# Designing an antibody Fv against a nuclear transport factor 2 family protein

The target is a nuclear transport factor 2 family protein from Alphaproteobacteria: MPDNTVAENVRAAVQFYLDALYFGDVEGFRAVFHPRAQLYSATDGKLVNLNVNAYLDLVANRPSPQEKGDERQDEILALSVASPTTAHARVRDVYLPKRFIDDLTFVLVDGKWQIVSKVWHFDL

The starting Fv, numbered sequentially along each chain, is: VH: QVQLVQSGAEVKKPGSSVKVSCKASGGIFTDYYISWVRQAPGQGLEWMGRIDLKDGKTNYAQKFQGRVTITADKSTSTAYMELSSLRSEDTAVYYCARSNPKEPYLGNTLDYWGQGTLVTVSS VL: DIQMTQSPSSVSASVGDRVTITCRASQGILDYLAWYQQTPGKAPKLLIYAASNLRSGVPSRFSGSGSGTDFTLTISSLQPEDFATYYCQQVLIKPFTFGPGTKVDIK

Structure prediction before any mutation:
């Protein structure tokens, strides 16, 4: 008997994240990120660390990819459900001319899959 | 043409408060943030806090939390910064400055500045 | 808070000289770095945003470079009006801290 799988629920959360990126949806990010999430990158060899509030401020202080006219080029590259409460996704997305790979770690808290970690790298 | 015009110089006693105004013209007032930056004599620039002119939300540097209040009046296109419990080390030029979150890549950068308001705290 | 440092604290230079000013952040800030010029008695003026983008109306002798933690402002051929103090500012994470400034004086 087929069930609605945990993987489908995580995929829906990842798709919601990608939509929030493209449209610059600050409230969407607030919903899909856990409030205690941490975001990291060392694209230029120097560690960047943002909390959720700092990231939402960045989103609010720039035109979205949609407002800039960027062609939407996002993709789920990998998705793994490691346990009943943990999952990981790797995605491609753009804020042109920057092209991103994001690694997202999810936890299931209060029935919601929420991002607790984002690690990214971009190329020009 | 964008312009930020500030109120005149003030002399204050320790323990009192000062309220500096910043009248903005040019553009739609609520599209912007207004930040306050101070500069003690012979010293560098110090970011104090800002207000989102659309919804009135404020953010303050921790050093000024509890002493600074930033407000705005949409009807007069004016932002205000009030600093309480003044001390001699609060003697500085206080600047208002604008950022425009809708400009690509400018973000939190301060693209227009007021002329500055000297506040002198002396006993 | 993100600490910003600048080097040198001052430089004596002649008209026509190439001047290089550096700015360093205590953590990675990508390209979220602005440069300002302040002449004596006046408000700061934005020169460069996003580390390398020249503000409209700023002379092309000014340029910015860098990413991460290390940034450079260069004046390719110093002019009389360029004698001023230069500040960097990180604009990634509140509070948006400034560097301590670099004073460019006449030699």
């Amino acid at each position: 008997m087929p069930d609605n799988t945990v993987a489908e629920n995580v995929r829906a959360a990842v798709q919601f994240y990608l939509d929030a990126l493209y449209f610059g949806d600050v409230e969407g990010f607030r919903a899909v990120f856990h409030p205690r999430a941490q975001l990291y990158s060392a694209t230029d060899g120097k560690l960047v660390n943002l909390n959720v509030n700092a990231y939402l401020d960045l989103v609010a202080n720039r035109p979205s990819p949609q407002e800039k006219g960027d062609e939407r080029q996002d993709e789920i590259l990998a998705l793994s459900v490691a346990s009943p409460t943990t999952a990981h996704a790797r995605v491609r997305d753009v804020y042109l001319p920057k092209r991103f790979i994001d690694d997202l770690t999810f936890v299931l808290v209060d029935g919601k899959w929420q991002i607790v970690s984002k690690v990214w790298h971009f190329d020009l | 043409q964008v312009q930020l015009v500030q109120s005149g110089a003030e002399v204050k006693k320790p323990g009192s408060s000062v309220k500096v105004s910043c009248k903005a013209s040019g553009g739609i007032f609520t599209d912007y943030y207004i930040s306050w930056v101070r500069q003690a004599p012979g010293q560098g620039l110090e970011w104090m806090g800002r207000i989102d002119l659309k919804d009135g939300k404020t953010n303050y540097a921790q050093k000024f939390q509890g002493r600074v209040t930033i407000t705005a009046d949409k009807s007069t296109s004016t932002a205000y910064m009030e600093l309480s419990s003044l001390r001699s080390e609060d003697t500085a030029v206080y600047y208002c400055a604008r950022s425009n979150p809708k400009e690509p890549y400018l973000g939190n950068t301060l693209d227009y500045w007021g002329q500055g308001t000297l506040v002198t705290v002396s006993s | 808070d993100i600490q910003m440092t600048q080097s040198p604290s001052s430089v004596s230079a002649s008209v026509g000289d190439r001047v290089t000013i550096t700015c360093r952040a205590s953590q990675g800030i990508l390209d979220y770095l602005a440069w300002y010029q302040q002449t004596p008695g006046k408000a700061p003026k934005l020169l460069i945003y996003a580390a390398s983008n020249l503000r409209s109306g700023v002379p092309s002798r000014f340029s910015g470079s860098g990413s991460g933690t290390d940034f450079t402002l260069t004046i390719s051929s110093l002019q009389p009006e360029d004698f001023a103090t230069y500040y960097c500012q990180q604009v990634l994470i509140k509070p948006f801290t400034f560097g301590p400034g670099t004073k460019v004086d006449i030699k």

All structures and binding effects described here come from computation rather than measurement.

1. What does light-chain Leu92→Tyr do in CDR-L3? Prediction: It greatly diminishes binding. Leu92 rests against the target's Leu50 and Leu58, a hydrophobic pair contributed by a strand and a helix. The mutant cannot be placed reliably on the target, so its contacts are unknown, but a bulky ring with a polar tip may fit this patch poorly. The parent sequence stays unchanged.

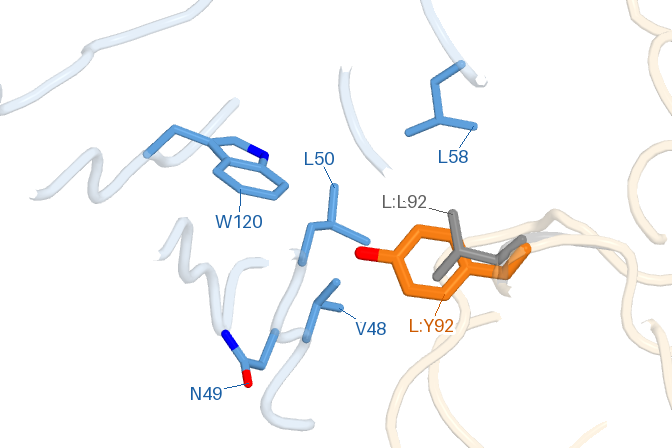
Light-chain Leu92→Tyr is overlaid on the parent pose, with the old side chain gray, the new one orange and target residues, including Leu50 and Leu58, blue. The close-ups each come from a single predicted structure, whose polar contacts are dashed; some don't hold up in repeat predictions, and the text doesn't count them.

2. How does light-chain Leu30→Lys/Lys94→Arg fare? Prediction: The pair is severely damaging and is dropped. In the parent sequence, Leu30 in CDR-L1 touches target Val48, while Lys94 in CDR-L3 forms a salt bridge with target Asp57. No dependable complex emerges for the mutant. Arginine preserves the charge at 94, so lysine beside a hydrophobic valine is the more obvious suspect, though neither mutation is tested alone.

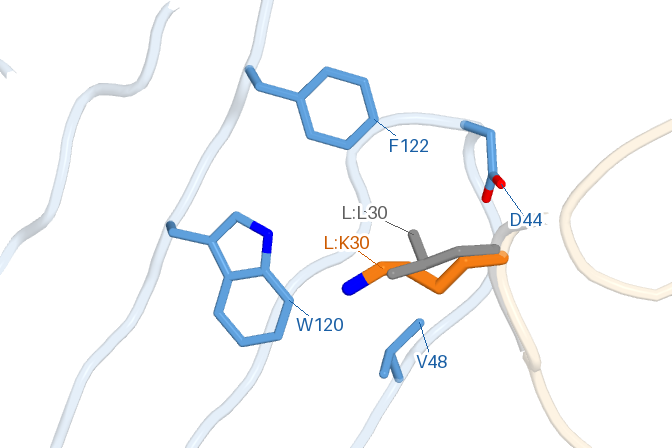
Light-chain Leu30→Lys is overlaid on the parent pose near target Val48, Trp120 and Phe122.

3. What follows from heavy-chain Gly107→Leu with light-chain Asp31→Gln/Ile93→Val? Prediction: This mutant binds far more weakly. Gly107 and Asp31 only graze the target's Asn61 and Lys98, respectively, whereas Ile93 lies against its Leu50. The new binding geometry is uncertain. Leucine could crowd CDR-H3, or the shorter valine could cover Leu50 less well, but the three effects cannot be separated.

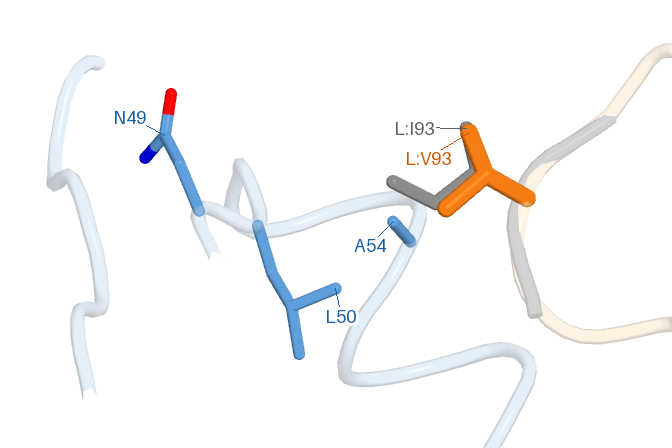
Light-chain Ile93→Val is superimposed on the parent pose beside target Asn49, Leu50 and Ala54.

4. What happens when heavy-chain Pro104→Glu puts an acid in CDR-H3? Prediction: The mutation boosts binding. Proline contacts the target's Pro63; glutamate instead leans on target Tyr95 and forms a salt bridge with target Lys98. Neighboring heavy-chain Tyr105 also gains a hydrogen bond to that lysine. Pairing opposite charges plausibly explains the gain, and this mutant becomes the parent sequence.

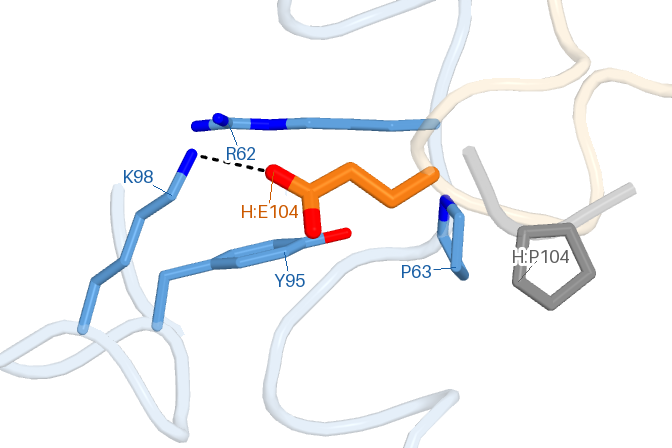
Heavy-chain Pro104→Glu is shown with target Arg62, Pro63, Tyr95 and Lys98.

5. Where does heavy-chain Tyr105→Ser/Gly107→Phe with light-chain Gly28→Leu rank? Prediction: It ranks far worse than the parent sequence. Beforehand, Tyr105 hydrogen-bonds to target Lys98, Gly107 brushes target Asn61, and Gly28 makes a backbone-to-backbone hydrogen bond with target Leu47. Afterward, no convincing bound arrangement is found. Serine may be too short to reach the lysine, and either glycine site may lack room for a large side chain.

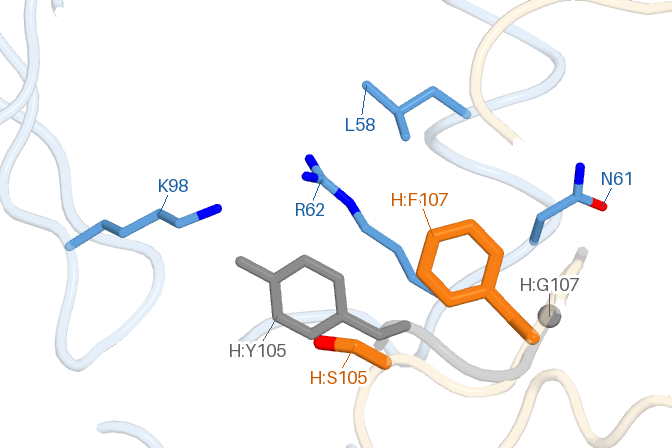
Heavy-chain Tyr105→Ser/Gly107→Phe is overlaid on the parent pose near target Leu58, Asn61 and Lys98.

6. What comes of two tyrosines, heavy-chain Glu104→Tyr and light-chain Gly28→Tyr? Prediction: Binding is sharply diminished. The first mutation removes the charge that pairs with target Lys98, and the second adds a ring where the CDR-L1 backbone bonds to target Leu47. Either could be costly, but the modelled complex is too uncertain to reveal what the tyrosines touch.

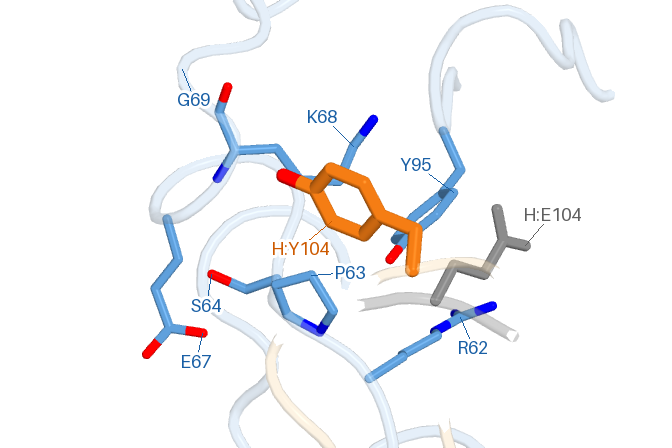
Heavy-chain Glu104→Tyr is superimposed on the parent pose among target Pro63, Glu67, Lys68 and Tyr95.

7. How does heavy-chain Glu104→Trp behave on its own? Prediction: It is highly damaging. Glutamate offers both contact with target Tyr95 and a salt bridge to target Lys98, while the tryptophan mutant has no well-defined placement. This single mutation ties the loss to position 104, although lost charge and added bulk both remain possible causes. Glutamate is retained.

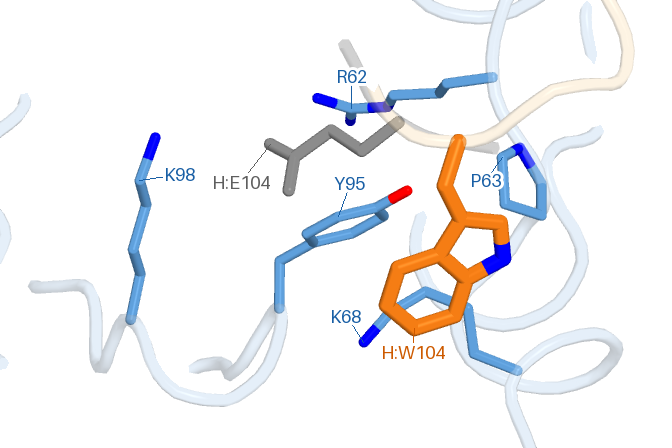
Heavy-chain Glu104→Trp appears with target Pro63, Lys68, Tyr95 and Lys98.

8. What is the effect of light-chain Leu92→Asp/Phe96→Asn in CDR-L3? Prediction: The mutant binds much more weakly. In the parent sequence, Leu92 sits against target Leu50, and Phe96 skims target Asp57 and Asn61. The new contacts cannot be assigned reliably. Aspartate is costly to strip of water and probably suits the leucine patch badly, while losing the phenylalanine ring might also unsettle the loop.

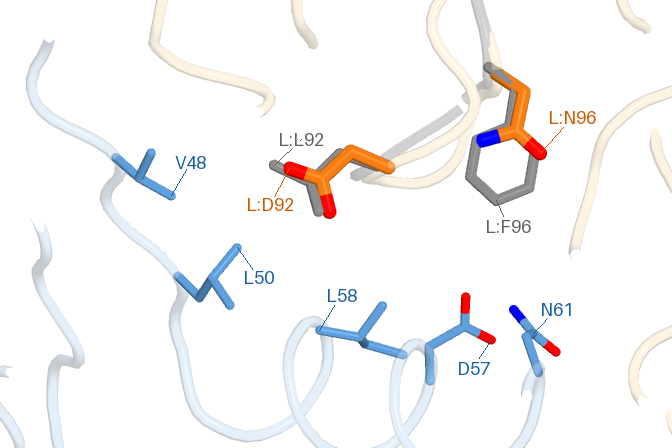
Light-chain Leu92→Asp/Phe96→Asn is overlaid on the parent pose near target Leu50, Asp57, Leu58 and Asn61.

9. How does heavy-chain Asp31→Asn in CDR-H1 compare? Prediction: It is tolerated, ranking about level with the parent sequence. Neither side chain keeps a lasting contact with the target, which may be why removing the charge matters little. Heavy-chain Pro101 gains a backbone hydrogen bond with target Arg62, without evident benefit. The mutant is not adopted.

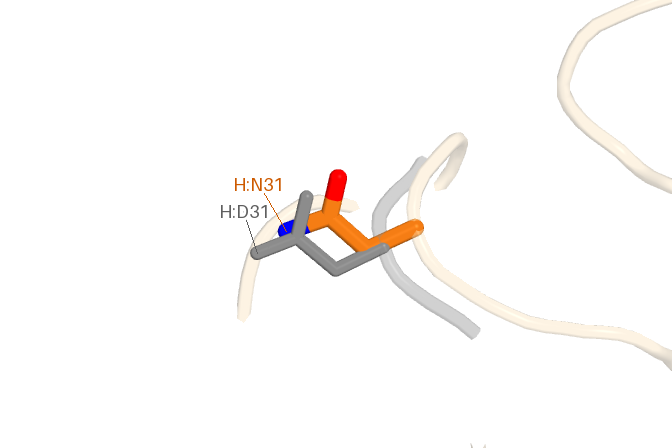
Heavy-chain Asp31→Asn is shown with no target residue near enough to draw.

10. What does heavy-chain Pro101→Ala/Tyr105→Phe do? Prediction: It diminishes binding. Pro101 presses against target Asn61, whereas alanine only brushes that residue and its neighbors. Phenylalanine lacks the tyrosine hydroxyl, and the hydrogen bond to target Lys98 disappears. Heavy-chain Asn108 also loses its close fit against Asn61. Together, the two trimmed side chains seem to loosen the grip of CDR-H3.

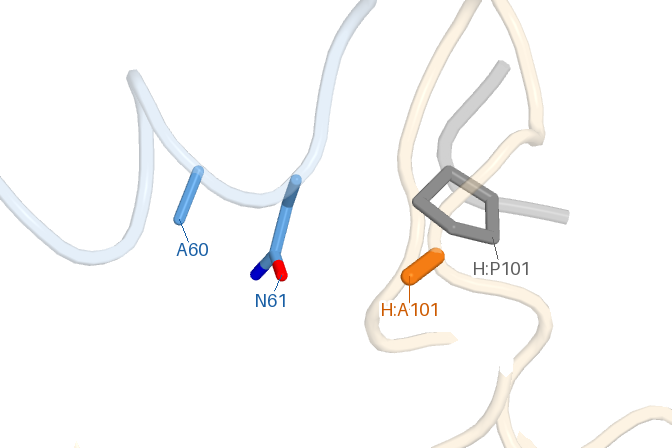
Heavy-chain Pro101→Ala is drawn beside target Ala60 and Asn61.

11. How does heavy-chain Pro101→Phe/Glu104→Leu/Gly107→Thr fare? Prediction: It ranks far worse. Yet contacts persist: Phe101 and Thr107 lie against target Asn61, Thr107 hydrogen-bonds to its backbone, and Leu104 meets target Pro63 and Tyr95. Light-chain Thr69 even gains a hydrogen bond to target Lys46. However, target Lys98 loses both its salt bridge and its bond to heavy-chain Tyr105, and heavy-chain Asn108 no longer nestles against Asn61. These losses may outweigh the additions.

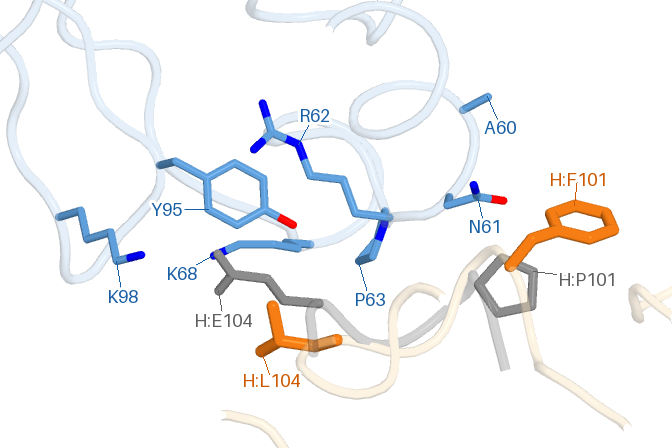
Heavy-chain Pro101→Phe/Glu104→Leu appears with target Asn61, Pro63, Tyr95 and Lys98.

12. What follows from heavy-chain Asp31→Asn/Tyr33→Lys with light-chain Leu92→Ile? Prediction: The combination is advantageous and becomes the parent sequence. Lys33 in CDR-H1 keeps tyrosine's hydrogen bonding and packing with target Asn61, but not its bond to the target's Ala60 backbone. Ile92 reaches both target Leu50 and Leu58, where Leu92 at this stage engages only Leu50. Asn31, neutral when tried alone, still has no stable partner.
CDR-H3 contacts shift too: heavy-chain Lys102 and Glu104 form salt bridges with target Glu67 and Lys68, respectively, and heavy-chain Pro101 bonds to the backbone of target Arg62, while heavy-chain Tyr105 releases target Lys98. Fuller hydrophobic contact and the new charge pairs may both help, but no single mutation can take the credit.

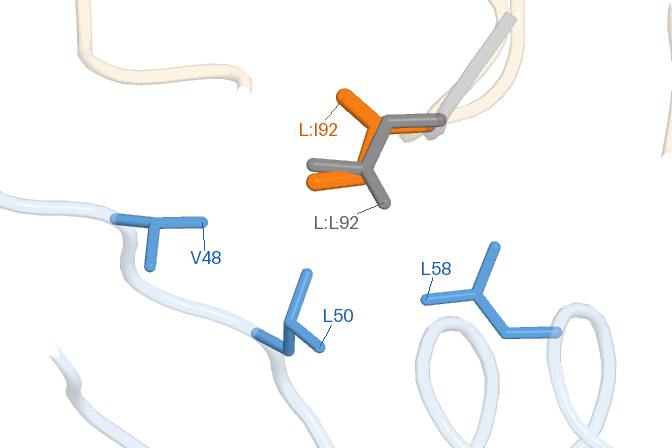
Light-chain Leu92→Ile is shown against target Val48, Leu50 and Leu58.

13. What happens with heavy-chain Lys57→Glu and light-chain Lys94→Leu? Prediction: The pair is tolerated, with essentially no change. Lys57 in CDR-H2 sits near the similarly charged target Arg30; glutamate removes that repulsion but finds no lasting partner. Meanwhile, Leu94 gives up the salt bridge to target Asp57 and scarcely reaches it. A gain and a loss may cancel, or both may be small. The parent sequence is kept.

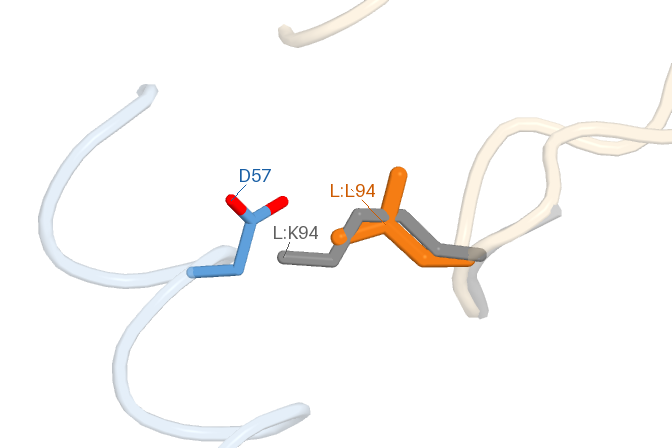
Light-chain Lys94→Leu is drawn beside target Asp57.

14. Where does heavy-chain Lys33→Glu/Lys102→Arg rank? Prediction: It ranks much worse. Lys33 hydrogen-bonds to target Asn61, and Lys102 pairs with target Glu67; how their replacements meet the target is unresolved. Arginine could in principle keep the salt bridge, so suspicion falls on the charge reversal at 33, facing a helix that carries target Asp57. The paired mutations leave that unproven.

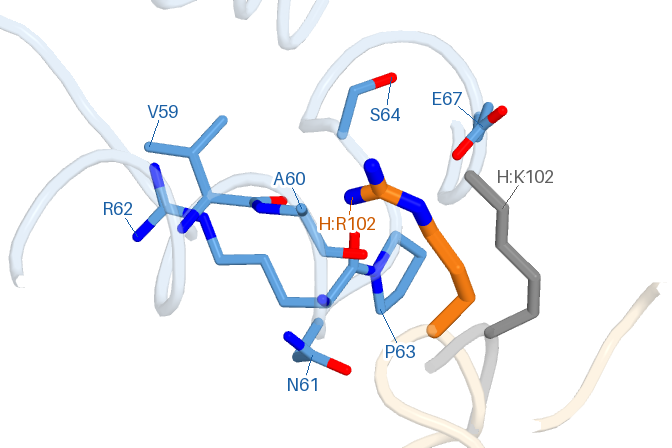
Heavy-chain Lys102→Arg is overlaid on the parent pose near target Arg62, Pro63 and Glu67.

15. What comes of heavy-chain Leu53→Pro with light-chain Asn53→Arg? Prediction: This mutant binds more tightly and takes over as the parent sequence. The positions lie in CDR-H2 and CDR-L2, and neither engages the target consistently before or after mutation, so the contacts do not explain the result. An indirect effect on loop shape or overall charge is possible.

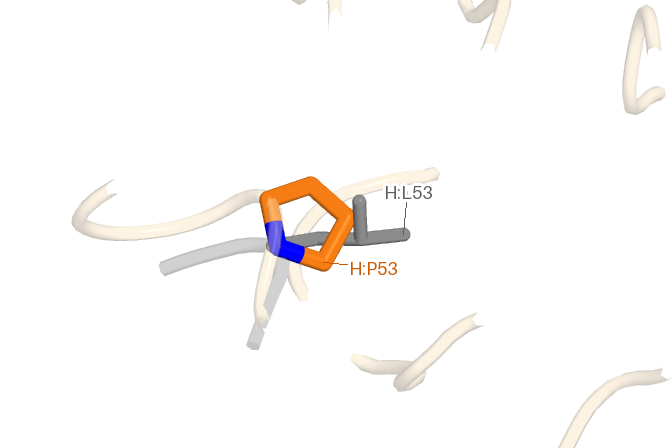
Heavy-chain Leu53→Pro appears with no target residue close enough to include.

16. What is the effect of heavy-chain Arg50→Leu with light-chain Gly28→Leu/Phe96→Leu? Prediction: The three leucines are strongly damaging. In the parent sequence, Arg50 forms a salt bridge with target Asp57, Phe96 lightly touches the same residue, and Gly28 bonds to the backbone of target Leu47. The mutant has no trustworthy bound structure. Losing the charge pair or crowding the backbone contact could each contribute.

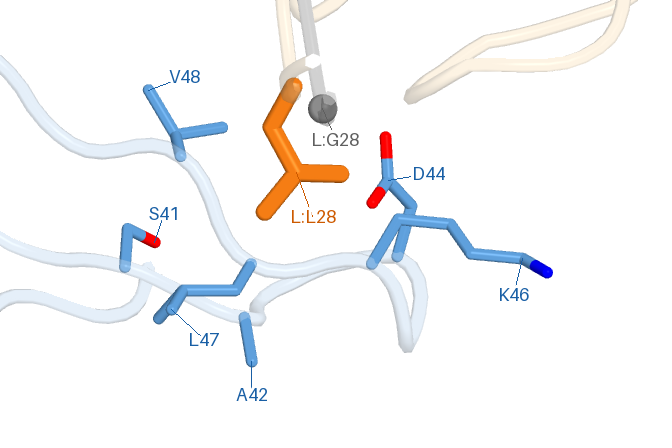
Light-chain Gly28→Leu is superimposed on the parent pose near target Asp44, Lys46, Leu47 and Val48.

17. How does heavy-chain Pro101→Arg compare? Prediction: It is tolerated, leaving binding about the same. Arginine still rests on target Asn61, although the backbone hydrogen bond to target Arg62 is lost. This suggests that proline itself is dispensable when another side chain supplies the packing. The parent sequence keeps Pro101.

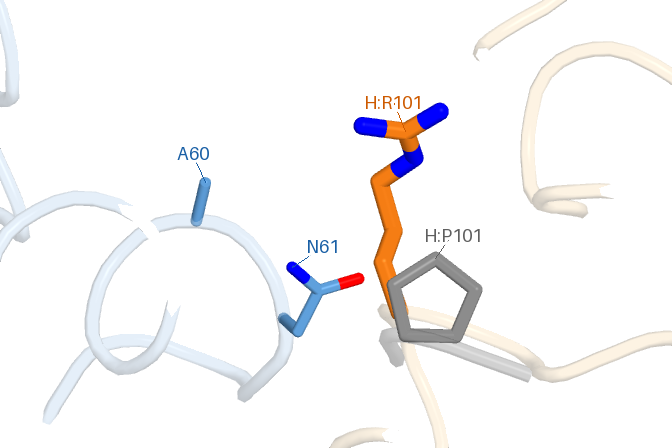
Heavy-chain Pro101→Arg is shown beside target Ala60 and Asn61.

The best design overall is mutant 15, which ranks far better than the start and has a confidently predicted interface. It carries heavy-chain Asp31→Asn/Tyr33→Lys/Leu53→Pro/Pro104→Glu and light-chain Asn53→Arg/Leu92→Ile.

Its sequence is: VH: QVQLVQSGAEVKKPGSSVKVSCKASGGIFTNYKISWVRQAPGQGLEWMGRIDPKDGKTNYAQKFQGRVTITADKSTSTAYMELSSLRSEDTAVYYCARSNPKEEYLGNTLDYWGQGTLVTVSS VL: DIQMTQSPSSVSASVGDRVTITCRASQGILDYLAWYQQTPGKAPKLLIYAASRLRSGVPSRFSGSGSGTDFTLTISSLQPEDFATYYCQQVIIKPFTFGPGTKVDIK

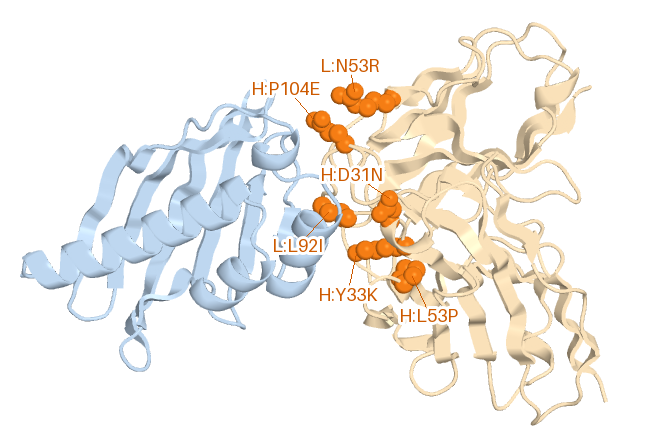
The whole final complex shows the target in pale blue and the binder in pale orange, with side chains that differ from the start as orange spheres.

For this target, the predictions favor polar and charged partners along the helix bearing Asp57 and Asn61 and the stretch beyond it. Heavy-chain Arg50 and light-chain Lys94 supply positive charges to target Asp57, while heavy-chain Lys33, Pro101 and Asn108 surround target Asn61 with packing and hydrogen bonds. The clearest single gain is glutamate at heavy-chain 104, which pairs first with target Lys98 and finally with target Lys68, beside the salt bridge from heavy-chain Lys102 to target Glu67.

On the light chain, the favored design covers the target's Val48, Leu50 and Leu58 with aliphatic Leu30, Ile92 and Ile93 and the ring of Tyr32. Light-chain Gly28 bonds to the backbone of target Leu47, and light-chain framework residues Ser67, Gly68 and Thr69 hold the target loop at Asp44 and Lys46.

The predictions argue most directly against tyrosine at light-chain 92 and tryptophan at heavy-chain 104. With less certainty, because the mutations come in groups, they also disfavor charges facing the hydrophobic patch, an acid at heavy-chain 33, loss of heavy-chain Arg50, and larger residues in place of light-chain Gly28 or heavy-chain Gly107.